Mutations in a nanobody designed against an Actinoplanes VOC domain-containing protein

The target is a VOC domain-containing protein from Actinoplanes sp. TBRC 11911.

Target sequence: MQILRTLVRIVVDSLDDSLPLFEDLTDTTGIRFPYREWQIGIAQDFLLVQIPAGTGPAWVIQALCVVDELSETLQTLTDGGAEILRGPTDVPSGRNIIARHSDGMVIEYLLPNADMAKLLQTAG

Starting nanobody sequence: EVQLVESGGGLVQPGGSLRLSCTTSTSISSFDLMGWYRQAPGKQRELVASITSSGSTKYADSMKGRFTISRDNARNTVFLEMNNLTTEDTAVYYCNAAKYLEFGLYLEYWGQGTQVTVSS

Modelled complex:
């Protein structure tokens, strides 16, 4: 198994305000797409999630790791003592695992489907 | 529509015990995390205890050893056993449930709360 890409998750009030900053910092053209009632932006290795002000996350995820498969990923996580909070589960962008590591860090591991893989290449 | 209904609050003497219940309108196995929070007058809402769908538990440090969270999947209920209560435990206790999605997003549901009062 390989981690192909690691995205730092950032909660923002407005993608219109925030995404251009990260595009400038990375010298890239980002992408933006809806997910249910939320808006997601990606510029290089930054994952921007627009959440209405005052509704902050009850659960803080520090990163999203794009992986090439989940069976060995799951085995590695459990052998390393991580707690599997959810998954493997089918999701619109592919299949994911959410794990809490021993230091309290929560990371989402995504095996992207073809559509999501193309989107990630565009942002990269 | 997901509904969470708390019960079991009330007035109790210091040193006493209470058992709170939270019953869900849907199967509790459909949530990845359930828990209890509390809010005392003039204070921020704080985590008391949480339990995952697999039964893993977490407690705030000040409640560890006195409080126990458990779940009954057949009754769609999560319990909080509270022992050796003090006046510091007086608060409204809220049931919470979460279902993870992706990109660090989740669906979250709250009950209406149940009052626990510890007083002589």
């Amino acid at each position: 198994m390989q981690i192909l890409r690691t995205l730092v998750r950032i909660v923002v009030d407005s993608l219109d305000d925030s995404l251009p900053l990260f595009e400038d910092l990375t010298d890239t053209t980002g992408i933006r797409f809806p997910y249910r009632e939320w808006q997601i932006g990606i510029a290089q290795d930054f994952l921007l999630v627009q959440i209405p002000a005052g509704t902050g996350p009850a659960w803080v995820i520090q990163a999203l790791c794009v992986v090439d498969e989940l069976s060995e990923t799951l085995q590695t996580l459990t052998d390393g003592g991580a707690e599997i909070l959810r998954g493997p589960t089918d999701v619109p962008s592919g299949r994911n695992i959410i794990a809490r590591h021993s230091d309290g860090m929560v990371i989402e591991y995504l095996l992207p489907n073809a559509d999501m893989a193309k989107l990630l290449q565009t942002a990269g | 529509e997901v509904q969470l209904v708390e019960s079991g609050g009330g007035l109790v003497q210091p040193g006493g015990s209470l058992r709170l219940s939270c019953t869900t309108s849907t199967s509790i196995s459909s949530f990845d995390l359930m828990g209890w929070y509390r809010q005392a007058p003039g204070k921020q809402r704080e985590l008391v205890a949480s339990i995952t769908s697999s039964g893993s538990t977490k407690y705030a440090d000040s409640m560890k050893g006195r409080f126990t969270i458990s779940r009954d999947n057949a009754r769609n209920t999560v319990f909080l056993e509270m022992n050796n209560l003090t006046t510091e435990d007086t608060a409204v206790y809220y049931c919470n449930a979460a279902k993870y999605l992706e990109f660090g997003l989740y669906l979250e549901y709250w009950g209406q709360g149940t009052q626990v009062t510890v007083s002589s």

All structures and outcomes here are computed predictions, not measurements, and real binding may differ.

Round 1 tests F103M in the binder's CDR3, and predicted binding is essentially unchanged. The phenylalanine lies among target F33, Y35, I40, L47, L64 and M116, with backbone hydrogen bonds to R9 and E108. In a shifted pose, methionine keeps target Y35, I40 and R9 and adds W38. Its flexible, nonpolar chain may be an adequate substitute in this hydrophobic pocket. The starting design remains the baseline.

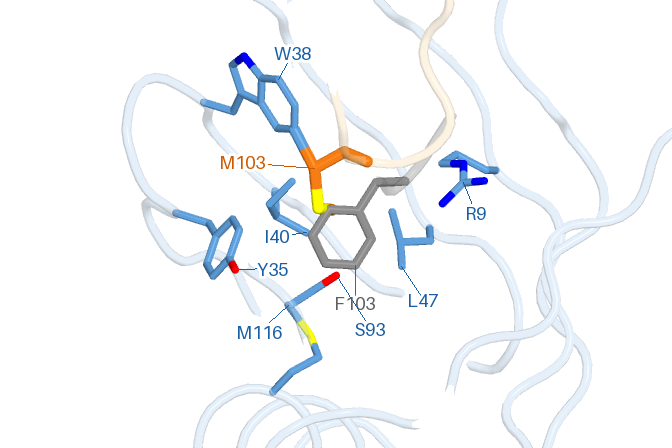
Binder F103M, with the old side chain in gray, the new in orange, and target residues including R9, Y35, W38 and I40 in blue. Each close-up shows one of several predicted models, with close polar atoms joined by dashes; the discussion ignores those that don't recur across predictions.

Round 2 tries F103I at the same position, and the calculation strongly disfavors it. No reliable pose emerges, so there are no new contacts to explain the result. One possibility is that isoleucine, which branches next to the backbone, distorts a loop that hydrogen-bonds to target R9 and E108. The binder keeps F103.

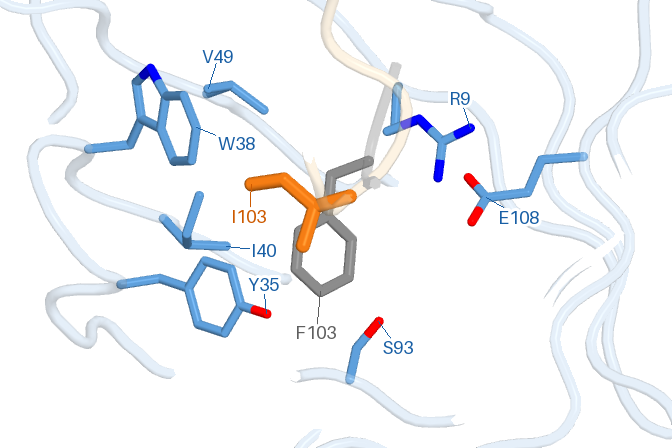
Binder F103I, shown with target R9, Y35, I40 and E108.

In round 3, the CDR3 mutation Y100F is predicted to strengthen binding. The tyrosine rests against target W59, R86 and I98, and its backbone hydrogen-bonds to R86. Phenylalanine preserves all of this and also reaches target I61 and L85. Removing the hydroxyl probably lets the ring settle more fully into this largely nonpolar patch. Y100F enters the baseline.

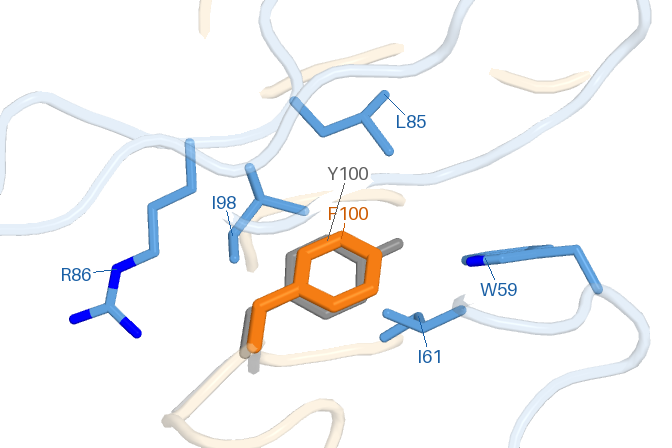
Binder Y100F among target W59, I61, L85, R86 and I98.

Round 4 makes the neighboring mutation K99R, which the calculation neither favors nor disfavors. Lysine and arginine both merely graze target R86. The exchange keeps the positive charge and creates no new interaction, which is consistent with the flat result. The baseline retains K99.

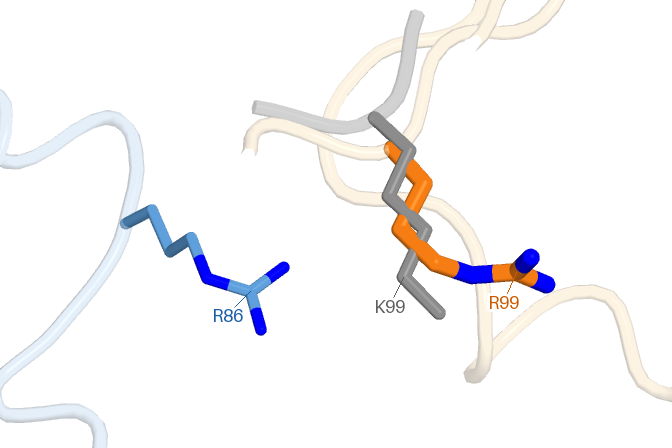
Binder K99R, shown with target R86.

Round 5 introduces A98V in CDR3, and the calculation favors it. Alanine has no persistent contact with the target, whereas valine reaches target W59, which binder L33 and F100 also touch. Elsewhere, binder F103 loses target L64, and binder E102 is no longer close to the like charge of target E108. The extra nonpolar contact with the tryptophan is a plausible source of the gain. A98V is carried forward with Y100F.

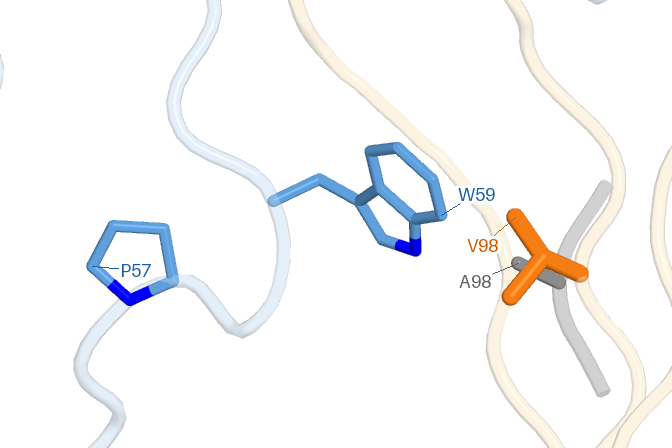
Binder A98V, shown with target P57 and W59.

Round 6 repeats K99R on the new baseline, and predicted binding again stays about level. The lysine now has no stable partner on the target, while arginine comes near the similarly charged target R36. Binder Y106 also loses a hydrogen bond to the backbone of target W59. Arginine seems to offer nothing useful here and is not adopted.

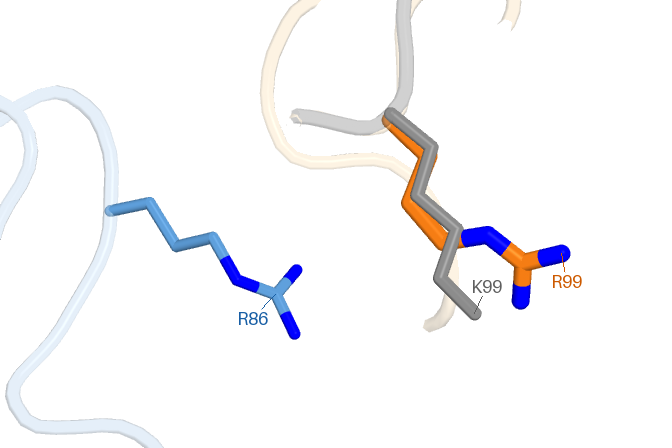
Binder K99R in the V98 background, shown with target R86.

In round 7, F103L leaves predicted binding about the same. Leucine retains target F33, I40 and M116 and the backbone hydrogen bond to E108, but gives up Y35, L47 and the bond to R9. New contacts elsewhere, including binder S50 with target R100 and binder L107 with target W38, may compensate. Like methionine, leucine is hydrophobic and unbranched at its first side-chain carbon, which may be what the pocket requires. F103 stays in the baseline.

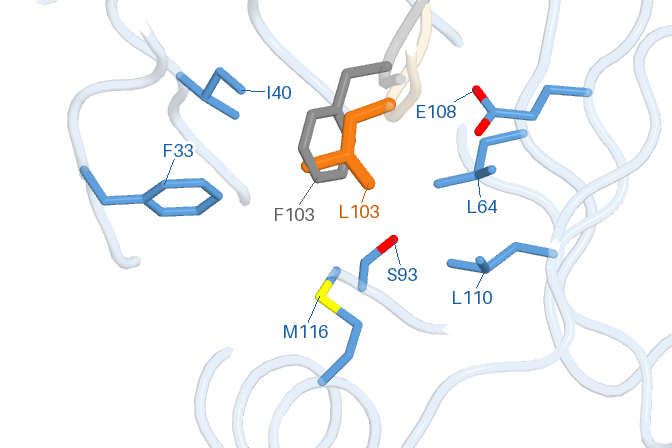
Binder F103L, shown with target F33, I40, E108 and M116.

Round 8 combines L101I and L107F in CDR3, and the pair is predicted to weaken binding. Binder L101 lies against target Y35, R36 and W38; isoleucine keeps only W38 of these, along with the backbone hydrogen bond to target N96. At position 107, phenylalanine makes fuller contact with target R36 and W38 than leucine does. However, binder E102 and Y106 lose hydrogen bonds to the target backbone at S93 and A58, respectively. The losses appear to outweigh the added packing, though neither mutation can be singled out. Both are dropped.

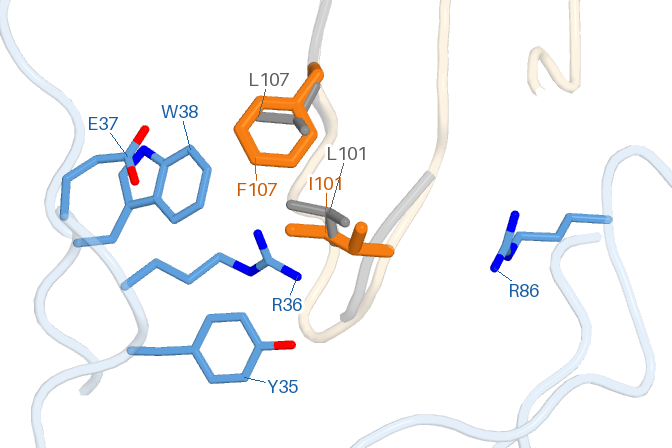
Binder L101I and L107F, shown with target Y35, R36 and W38.

Round 9 tests L105P in CDR3, which is predicted to weaken binding greatly. The leucine occupies a hydrophobic patch formed by target Y35, W38, V49 and I51. The proline variant cannot be placed with confidence, so its contacts are unknown. Proline is shorter, restricts the backbone and lacks an amide hydrogen, so it could disturb both the packing and the shape of the loop. L105 is retained.

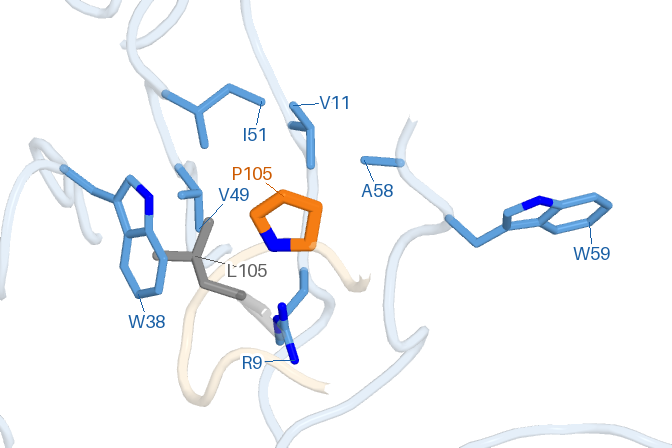
Binder L105P, shown with target W38, V49 and I51.

Round 10 pairs L33D in CDR1 with K99E in CDR3, a combination favored by the calculation. Aspartate continues to touch target W59, as leucine does. Glutamate forms a salt bridge with target R86, where lysine has no lasting interaction. In addition, binder T52 and S54 in CDR2 gain hydrogen bonds to target E83, and binder F103 regains target L64. A negative charge plausibly suits the nearby arginine better than lysine or arginine does, but the two mutations are not tested separately. Both join the baseline.

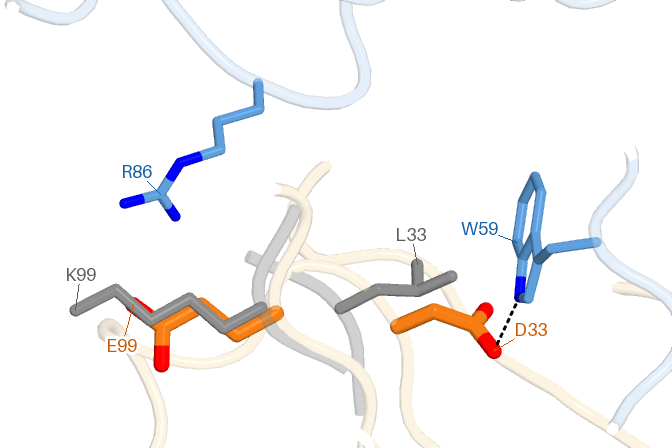
Binder L33D and K99E, shown with target W59 and R86.

In round 11, D32S in CDR1 and L107R in CDR3 are together strongly disfavored by the calculation. Binder D32 lies against target R86 and forms a salt bridge with it, while serine only brushes target L85. The bridge from binder E99 to R86 disappears too. Arginine at 107, replacing a marginal leucine contact, pairs with target E37 but also approaches the positive target R36. Lost charge pairing around R86 is a likely cause, although either mutation could contribute. The baseline is unchanged.

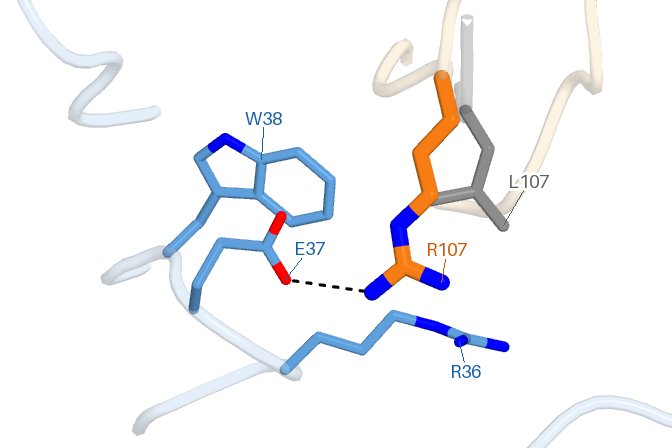
Binder L107R, shown with target R36, E37 and W38.

Round 12 applies D33G in CDR1 and V98N in CDR3, which are predicted to weaken binding sharply. Both baseline residues contact target W59, and neither replacement holds a steady contact with the target. The hydrogen bonds from binder T52, S54 and S56 to target E83 are also lost. Removing one side chain and making the other polar may loosen the packing around the tryptophan and displace CDR2. Their separate effects are unresolved, and neither is kept.

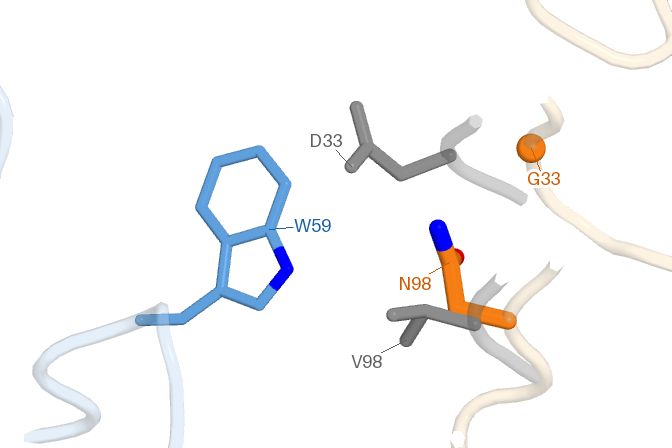
Binder D33G and V98N, shown with target W59.

Round 13 makes the CDR2 mutation S54I, and the calculation disfavors it by a wide margin. The serine hydrogen-bonds to target E83, whereas isoleucine has no hydroxyl and only skims target I84. Farther away, binder E99 loses its salt bridge with target R86, and binder F103 loses target L64. This suggests that a small hydrogen-bond donor suits the acidic site better than a bulky nonpolar group. S54 remains.

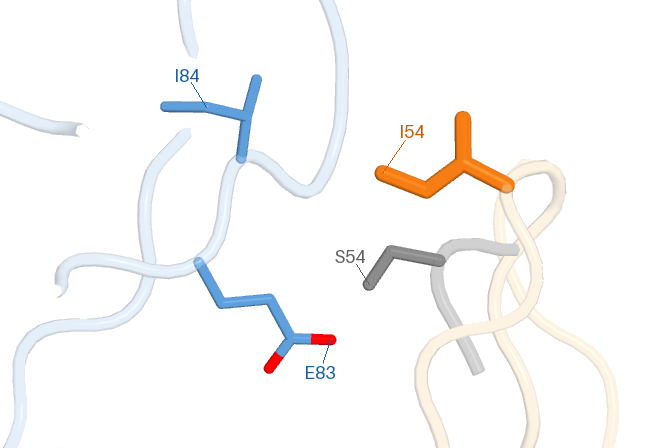
Binder S54I, shown with target E83 and I84.

Round 14 combines D33F in CDR1 with F103H in CDR3, and predicted binding is much weaker. The binder's new F33 contacts target L85 instead of W59. Histidine at 103 keeps target F33, Y35 and I40 but loses L47, L64, M116 and the backbone bond to E108. The pose changes, separating binder V98 from target W59 and breaking the bonds from binder T52 and S54 to target E83. Bulk at 33, a polar ring in the hydrophobic pocket, or both could be responsible. The pair is discarded.

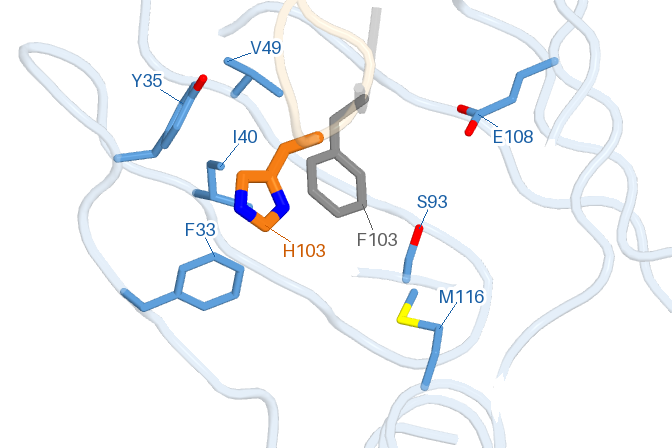
Binder F103H, shown with target F33, Y35, I40 and M116.

In round 15, the CDR3 charge reversal E102K is heavily disfavored by the calculation. The glutamate hydrogen-bonds to target Y35 and S93 and lies against Y35 and V91. Lysine touches target Y35 and P92 and bonds to Y35 through its backbone, but loses S93. The binder also shifts, so that its D33 leaves target W59 and its T52 and S54 no longer bond to target E83. Glutamate's ability to accept hydrogen bonds probably helps hold the loop in place, and E102 is kept.

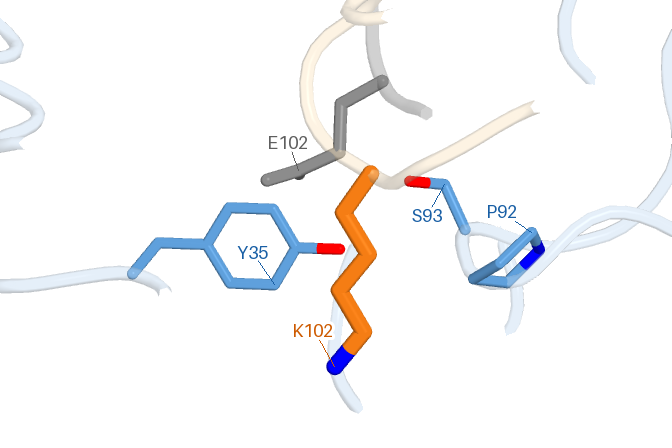
Binder E102K with target Y35, P92 and S93, the previous binder superimposed on the new pose.

The best design is the baseline set in round 10, which carries L33D, A98V, K99E and Y100F. The calculation strongly favors it over the starting design, and its interface is modelled with confidence.

Final nanobody sequence: EVQLVESGGGLVQPGGSLRLSCTTSTSISSFDDMGWYRQAPGKQRELVASITSSGSTKYADSMKGRFTISRDNARNTVFLEMNNLTTEDTAVYYCNAVEFLEFGLYLEYWGQGTQVTVSS

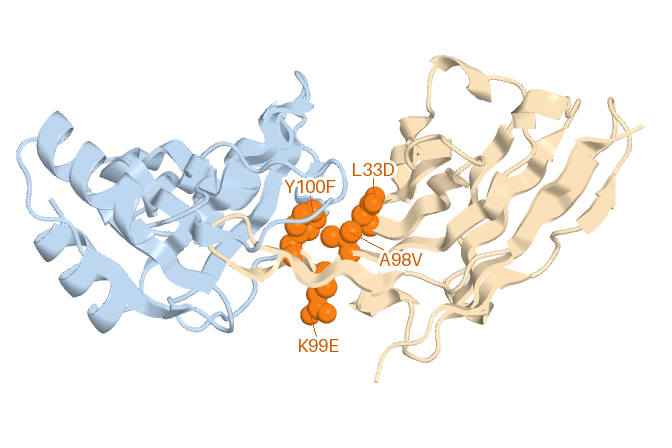
The final complex, with the target in pale blue, the binder in pale orange, and side chains that differ from the start as orange spheres.

Against this target, the predictions favor a binder whose CDR3 supplies a hydrophobic core. This means valine at 98 and phenylalanine at 100 around target W59, leucines at 101 and 105 against target Y35 and W38, and phenylalanine at 103 in the pocket lined by target F33, I40 and M116, where leucine and methionine are tolerated. The binder backbone at 103 and 104 bonds to target R9 and E108. Around this core, the favored polar groups are acidic binder residues at 32 and 99 facing target R86, glutamate at 102 for target Y35 and S93, and small hydroxyl side chains at 52, 54 and 56 for target E83.

The predictions argue against isoleucine at binder position 54 or 103, proline at 105 and lysine at 102. On the less direct evidence of paired mutations, they also disfavor giving up the salt bridges to target R86, removing the packing around target W59, trimming the contacts of binder L101, or placing a polar ring at binder position 103.